User: What is this starting nanobody aimed at, and how does it sit?

Target sequence: MSKHHKFKHTYFIDRTLGKSVAKALQNLGVKVELHKNHFPSNSPDIEWLPIVSKKGWVVLTKDTNIGRNILEIKAMAYFKAKVFTLVSADLNNAKMIEIFEQTIEKIDNFATTNTAPFIAKIYKNSTIKLWKNHTKLNKNLKQK

Starting design: EVQLVESGGGLVQAGGSLRLSCVASGIDIGSNMLAWYRQPPGNERDWVATIFEDATEYADSVKGRFTVSRDNAKNTLYLQMNSLEPEDTATYYCWDRINMIWGQGTLVTVSS

Reply: The target is a VapC45 PIN-like domain-containing protein from Geminocystaceae. All structures and binding effects here are computed, not measured. Numbering runs sequentially along each chain, without an antibody scheme.

The binder's Tyr37, Trp47, Thr50 and Arg97 surround target Glu47 with polar contacts. In CDR2, Phe52 rests against target Lys74, Tyr78 and Leu141, while Glu53 and Asp54 form salt bridges with target Lys74 and Lys142, respectively. Binder Met33 lies against target Ile46 and Ala75.

User: What does the swap Gly30Arg do?

Reply: It is predicted to leave binding about the same. Neither glycine nor arginine holds a steady target contact at this CDR1 position, so the added charge apparently finds no partner. The starting design remains the parent sequence.

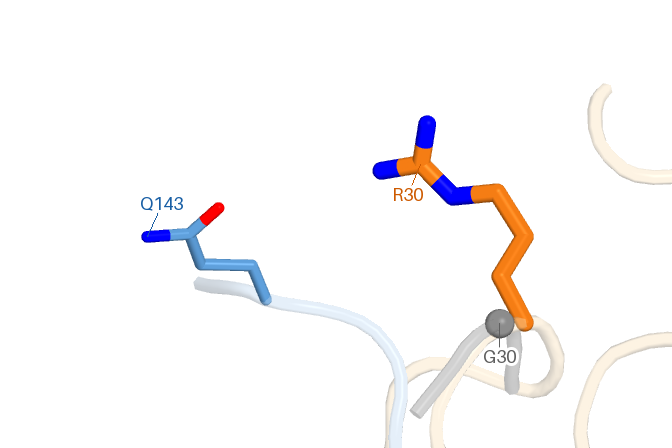
Gly30Arg near target Gln143, with the old side chain gray, the new one orange and target residues blue. Dashes in these pictures mark polar contacts in a single prediction; the text counts only contacts that most of the models share.

User: How about Ser31Ala/Thr50Val/Glu57Arg?

Reply: The combination is predicted to destabilize the complex severely and is dropped. In the parent, Ser31 hydrogen-bonds through its backbone to target Gln143, Thr50 bonds to Glu47, and Glu57 to Asn69. Valine lacks threonine's hydroxyl and arginine reverses a charge, but the variant has no reliable placement, so the cause is unclear.

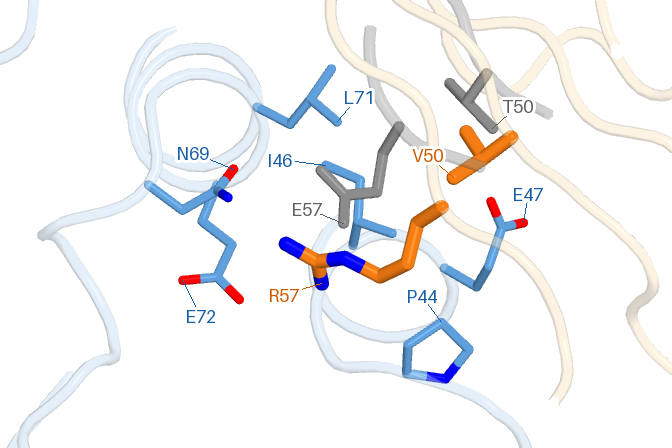
Glu57Arg and Thr50Val with target Ile46, Glu47, Asn69 and Leu71.

User: And Ala35Pro/Phe52Tyr/Asp54Ser?

Reply: These are predicted to impair binding greatly, so the parent stays. Serine cannot reproduce Asp54's salt bridge with target Lys142, and tyrosine adds a hydroxyl to a well-packed ring. Proline might distort the strand where Ala35 grazes target Glu47. With the binding arrangement uncertain, none can be singled out.

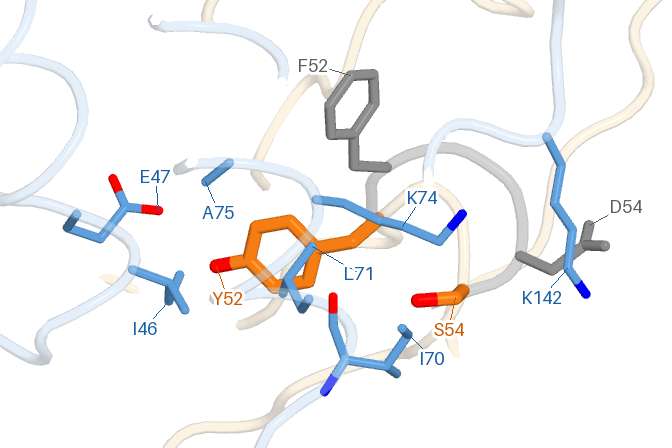
Phe52Tyr and Asp54Ser laid onto the parent's pose, with target Leu71, Lys74 and Lys142.

User: What follows from Ala35Gly/Thr50Ser/Ala55Met?

Reply: This set is predicted to diminish binding sharply and is discarded. Thr50 touches target Leu71, and Ala55 nestles against Ile70, Leu71 and Lys74. Methionine could crowd that spot while glycine and serine remove packing, though no trustworthy pose is available to check this.

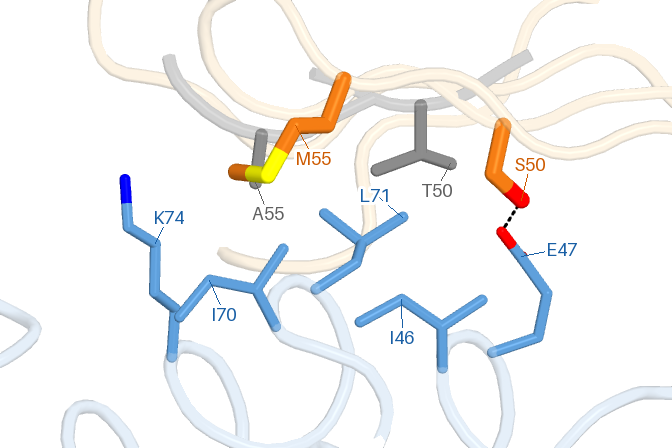
Ala55Met and Thr50Ser with target Glu47, Ile70, Leu71 and Lys74.

User: What about Thr50Ile alone?

Reply: It is predicted to impair binding, and threonine stays. Isoleucine keeps the contact with target Leu71 and adds Ile46, but cannot hydrogen-bond to Glu47. CDR3 gains contacts, while binder Glu53 and Ala55 lose packing against Lys74 and Leu71. A larger, wholly nonpolar group may fit poorly here and unsettle CDR2.

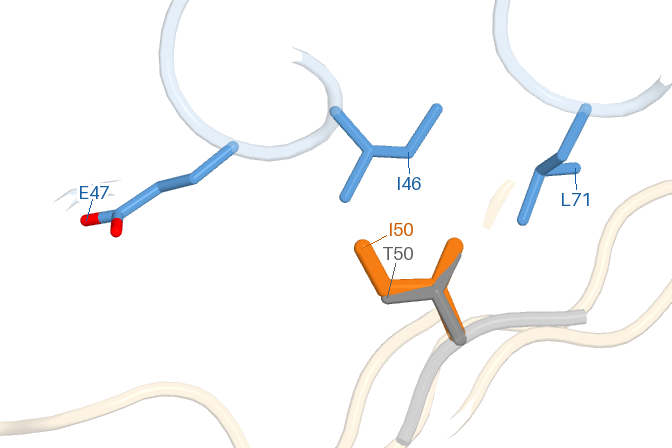
Thr50Ile with target Ile46, Glu47 and Leu71.

User: How does Thr56Val fare?

Reply: Binding is predicted to hold steady. Both of these similarly shaped CDR2 side chains only brush target Leu71. A backbone hydrogen bond appears between binder Ile98 and target Lys54 without evident benefit, and the swap is not kept.

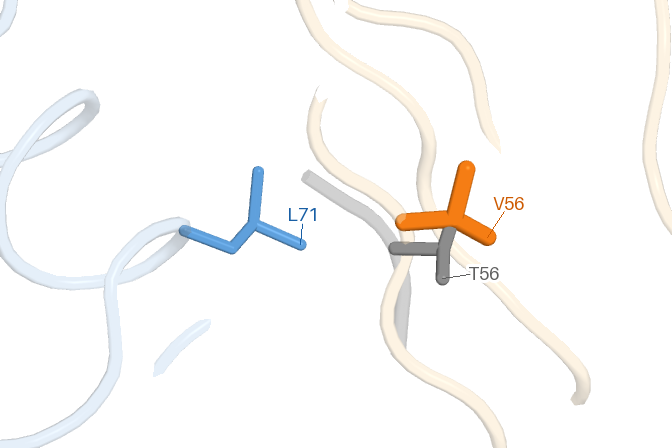
Thr56Val beside target Leu71.

User: What happens with Arg97Gly?

Reply: It is predicted to stabilize the complex and joins the parent sequence. This CDR3 arginine has a salt bridge and a hydrogen bond with target Glu47 and lies against Pro50, whereas glycine merely grazes Phe79. However, binder Ile98 now bonds through its backbone to target Lys54, and Met100 meets Ile51 and Lys54, while CDR2 loses some packing. Removing arginine may let the loop settle closer, outweighing the salt bridge.

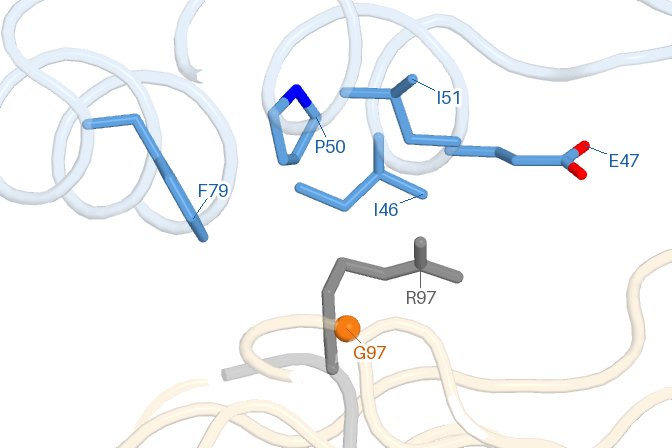
Arg97Gly with target Glu47, Pro50, Ile51 and Phe79.

User: Where does Ile29Val/Glu53Gln/Glu57Gln lead?

Reply: Together they are predicted to boost binding, and all three carry forward. Gln53 replaces the salt bridge to target Lys74 with a hydrogen bond and still bonds to the Lys142 backbone. Gln57 loses the bond to Asn69 but stays against Leu71, and binder Phe52 regains target Leu141. Position 29 has no steady contact either way. Neutral amides may be easier to bury than carboxylates, but no single swap can take the credit.

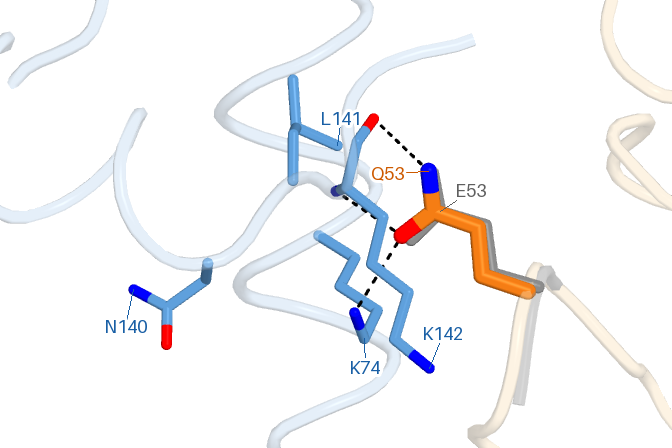
Glu53Gln with target Lys74, Leu141 and Lys142.

User: What is the effect of Ala55Leu?

Reply: A large loss is expected: it is predicted to destabilize the complex, so alanine stays. Leucine touches the same target residues, Leu71 and Lys74, but its neighbors suffer. Binder Thr50 loses Leu71, Phe52 loses Leu141, and Gln53 loses its bond to the Lys142 backbone. New hydrogen bonds from binder Thr50 and Trp95 to target Glu47 do not compensate. The extra bulk probably pries CDR2 away.

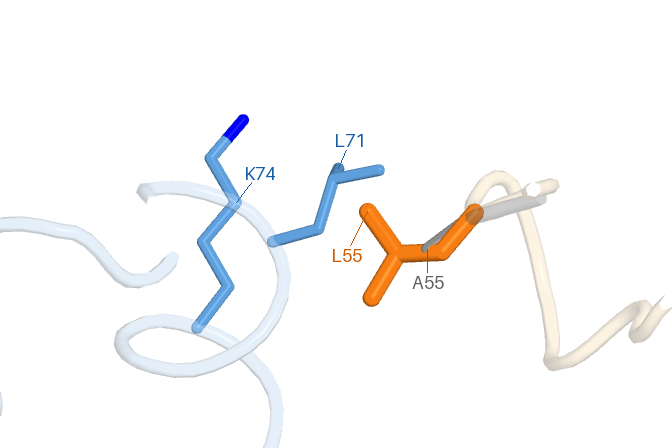
Ala55Leu beside target Leu71 and Lys74, with the old binder laid onto the new pose.

User: And Phe52Leu/Gln53Ile/Asp54Val?

Reply: This round is predicted to diminish binding greatly and is set aside. The nanobody shifts: Leu52 moves to target Ile46 and Pro50, and Ile53 and Val54 land on Tyr78. The hydrogen bonds and salt bridges with target Lys74 and Lys142 disappear. Losing the ring and both polar groups together probably removes what positions CDR2.

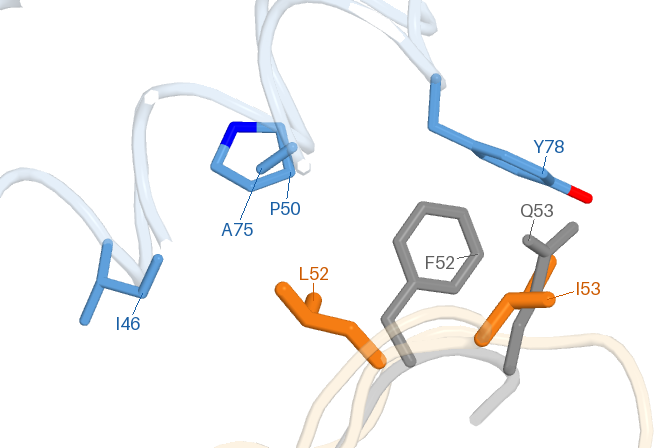
Phe52Leu and Gln53Ile with target Ile46, Pro50 and Tyr78, the old binder laid onto the new pose.

User: What does Gly97Tyr do?

Reply: It is predicted to improve binding and enters the parent sequence. Where glycine only skims target Phe79, tyrosine rests against Phe79 and Pro50 and hydrogen-bonds to the Ile46 backbone. Binder Met33 gains Ile46 and Ala75, and Tyr37 bonds to Glu47, although Met100 loses Ile51. The site seems to have room for a large residue, with a neutral ring suiting its nonpolar walls better than arginine.

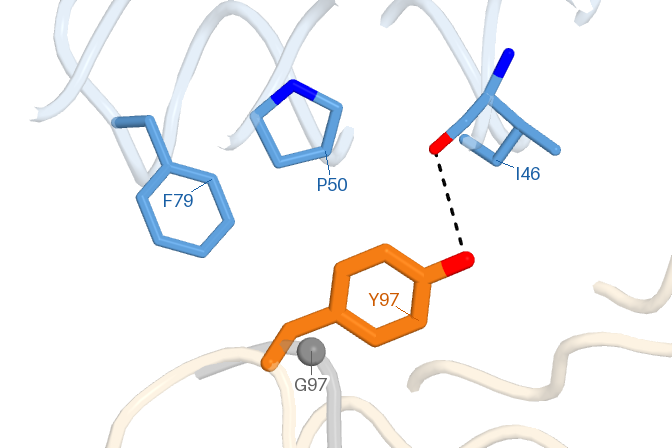
Gly97Tyr with target Ile46, Pro50 and Phe79.

User: How about Gly30Ser?

Reply: Binding is predicted to stay much the same, and glycine remains. Like arginine earlier, serine makes no lasting target contact here.

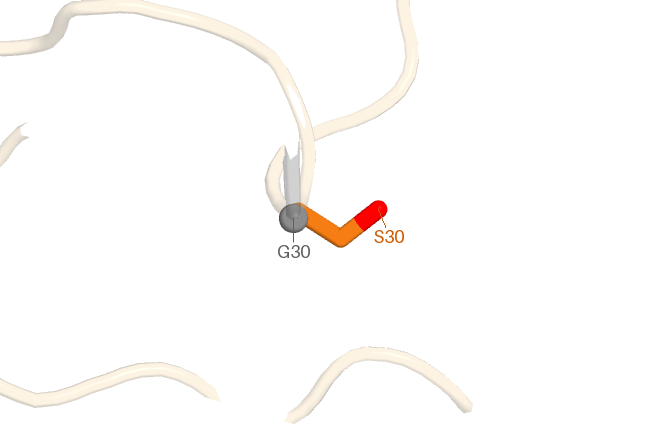
Gly30Ser, with no target residue close enough to draw.

User: What comes of Asn99Glu?

Reply: The complex is predicted to be about as stable, so the swap is left out. This CDR3 asparagine has no steady contact, and glutamate only grazes target Lys54, forming no salt bridge. Binder Met100 recovers target Ile51 to little effect.

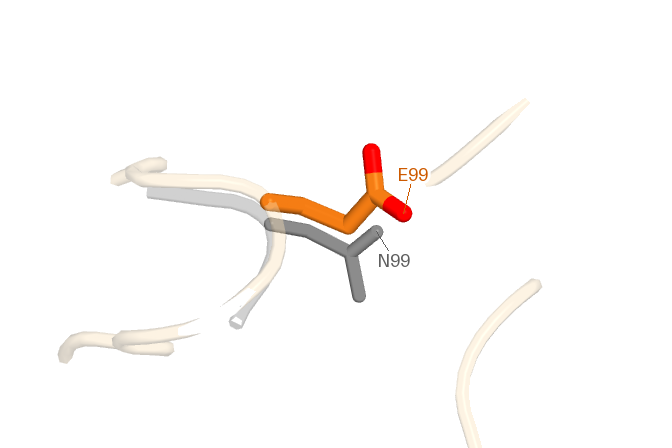
Asn99Glu, with no target residue close enough to draw.

User: And Thr56Ile?

Reply: No clear change in binding is predicted, and threonine stays. Isoleucine, like valine, hardly reaches target Leu71. Binder Met100 gains target Ile51 while Gln57 loses Ile46. Position 56 seems too peripheral for added hydrophobicity to count.

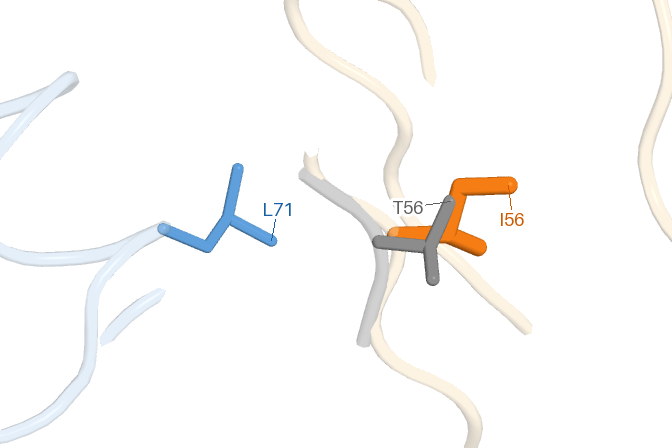
Thr56Ile beside target Leu71.

User: What happens with Phe52Met/Gln53Ala/Tyr97Leu?

Reply: The trio is predicted to impair binding severely and is not kept. Met52 retains target Lys74 and Tyr78 but misses Leu141. Ala53 cannot hydrogen-bond to Lys74, and Leu97 keeps Pro50 while losing Phe79 and the bond to Ile46. The links from binder Tyr37 to Glu47 and Asp54 to Lys74 also break. Both main patches thin out at once, so each swap's share is unknown.

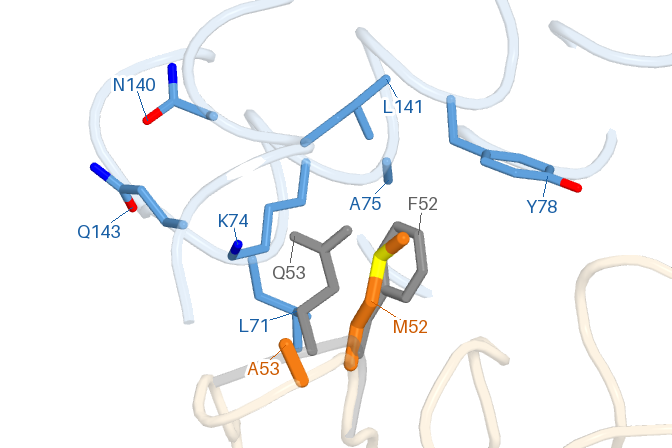
Phe52Met and Gln53Ala with target Lys74, Tyr78 and Leu141.

User: What about Met100Glu?

Reply: It is predicted to leave binding essentially unchanged, so methionine stays. Packing against target Lys54 gives way to a salt bridge with it. The cost of stripping water from both charges may cancel their attraction.

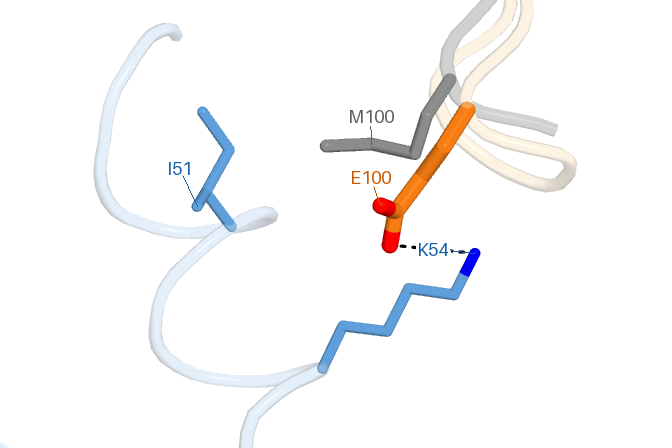
Met100Glu with target Ile51 and Lys54.

User: How does Asn32Ser fare?

Reply: The predicted stability of the complex barely moves, and the parent is retained. Neither side chain engages the target steadily at this CDR1 position.

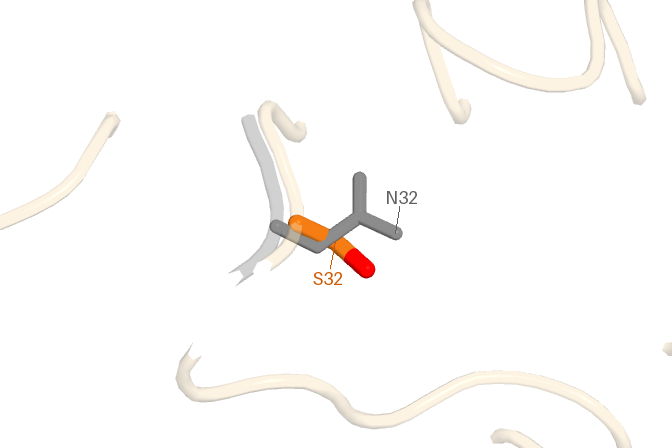
Asn32Ser, with no target residue close enough to draw.

User: Which design comes out best overall?

Reply: The one carrying Ile29Val/Glu53Gln/Glu57Gln/Arg97Tyr, which is predicted to bind far better than the start, with a confidently modelled interface.

Final design: EVQLVESGGGLVQAGGSLRLSCVASGIDVGSNMLAWYRQPPGNERDWVATIFQDATQYADSVKGRFTVSRDNAKNTLYLQMNSLEPEDTATYYCWDYINMIWGQGTLVTVSS

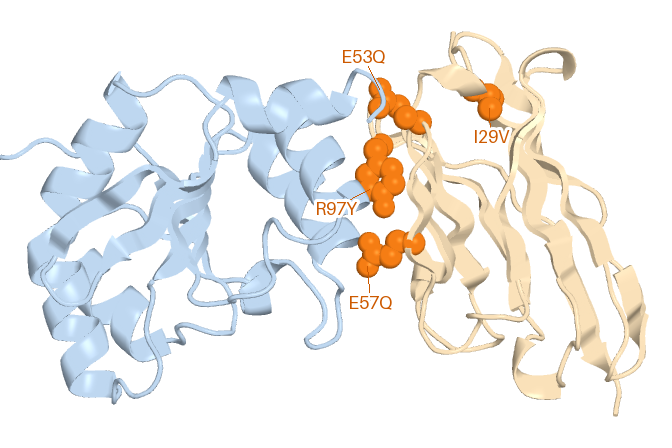
The whole final complex, with the target pale blue, the binder pale orange and side chains that differ from the start as orange spheres.

User: What does this target want from a binder?

Reply: The predictions favor neutral packing over target Ile46, Pro50, Ala75, Tyr78 and Phe79. Binder Tyr97 provides a ring and a hydrogen bond there, supported by nonpolar Met33 and Ile98. In the framework, Trp47 covers target Pro44 and Ile46, and Tyr37 bonds to Glu47.

Around target Leu71, Lys74 and Leu141, they favor small residues at binder positions 50 and 55, threonine and alanine, alongside aromatic Phe52 and polar Gln53 and Asp54. Evidence for those last three, and for glutamine at 57, comes only from combined swaps.

They disfavor added bulk at binder positions 50 and 55, arginine at 97, and replacing 52 through 54 with aliphatic residues. The swaps tried at 30, 32, 56, 99 and 100 make little difference, and a salt bridge alone does not guarantee better predicted binding.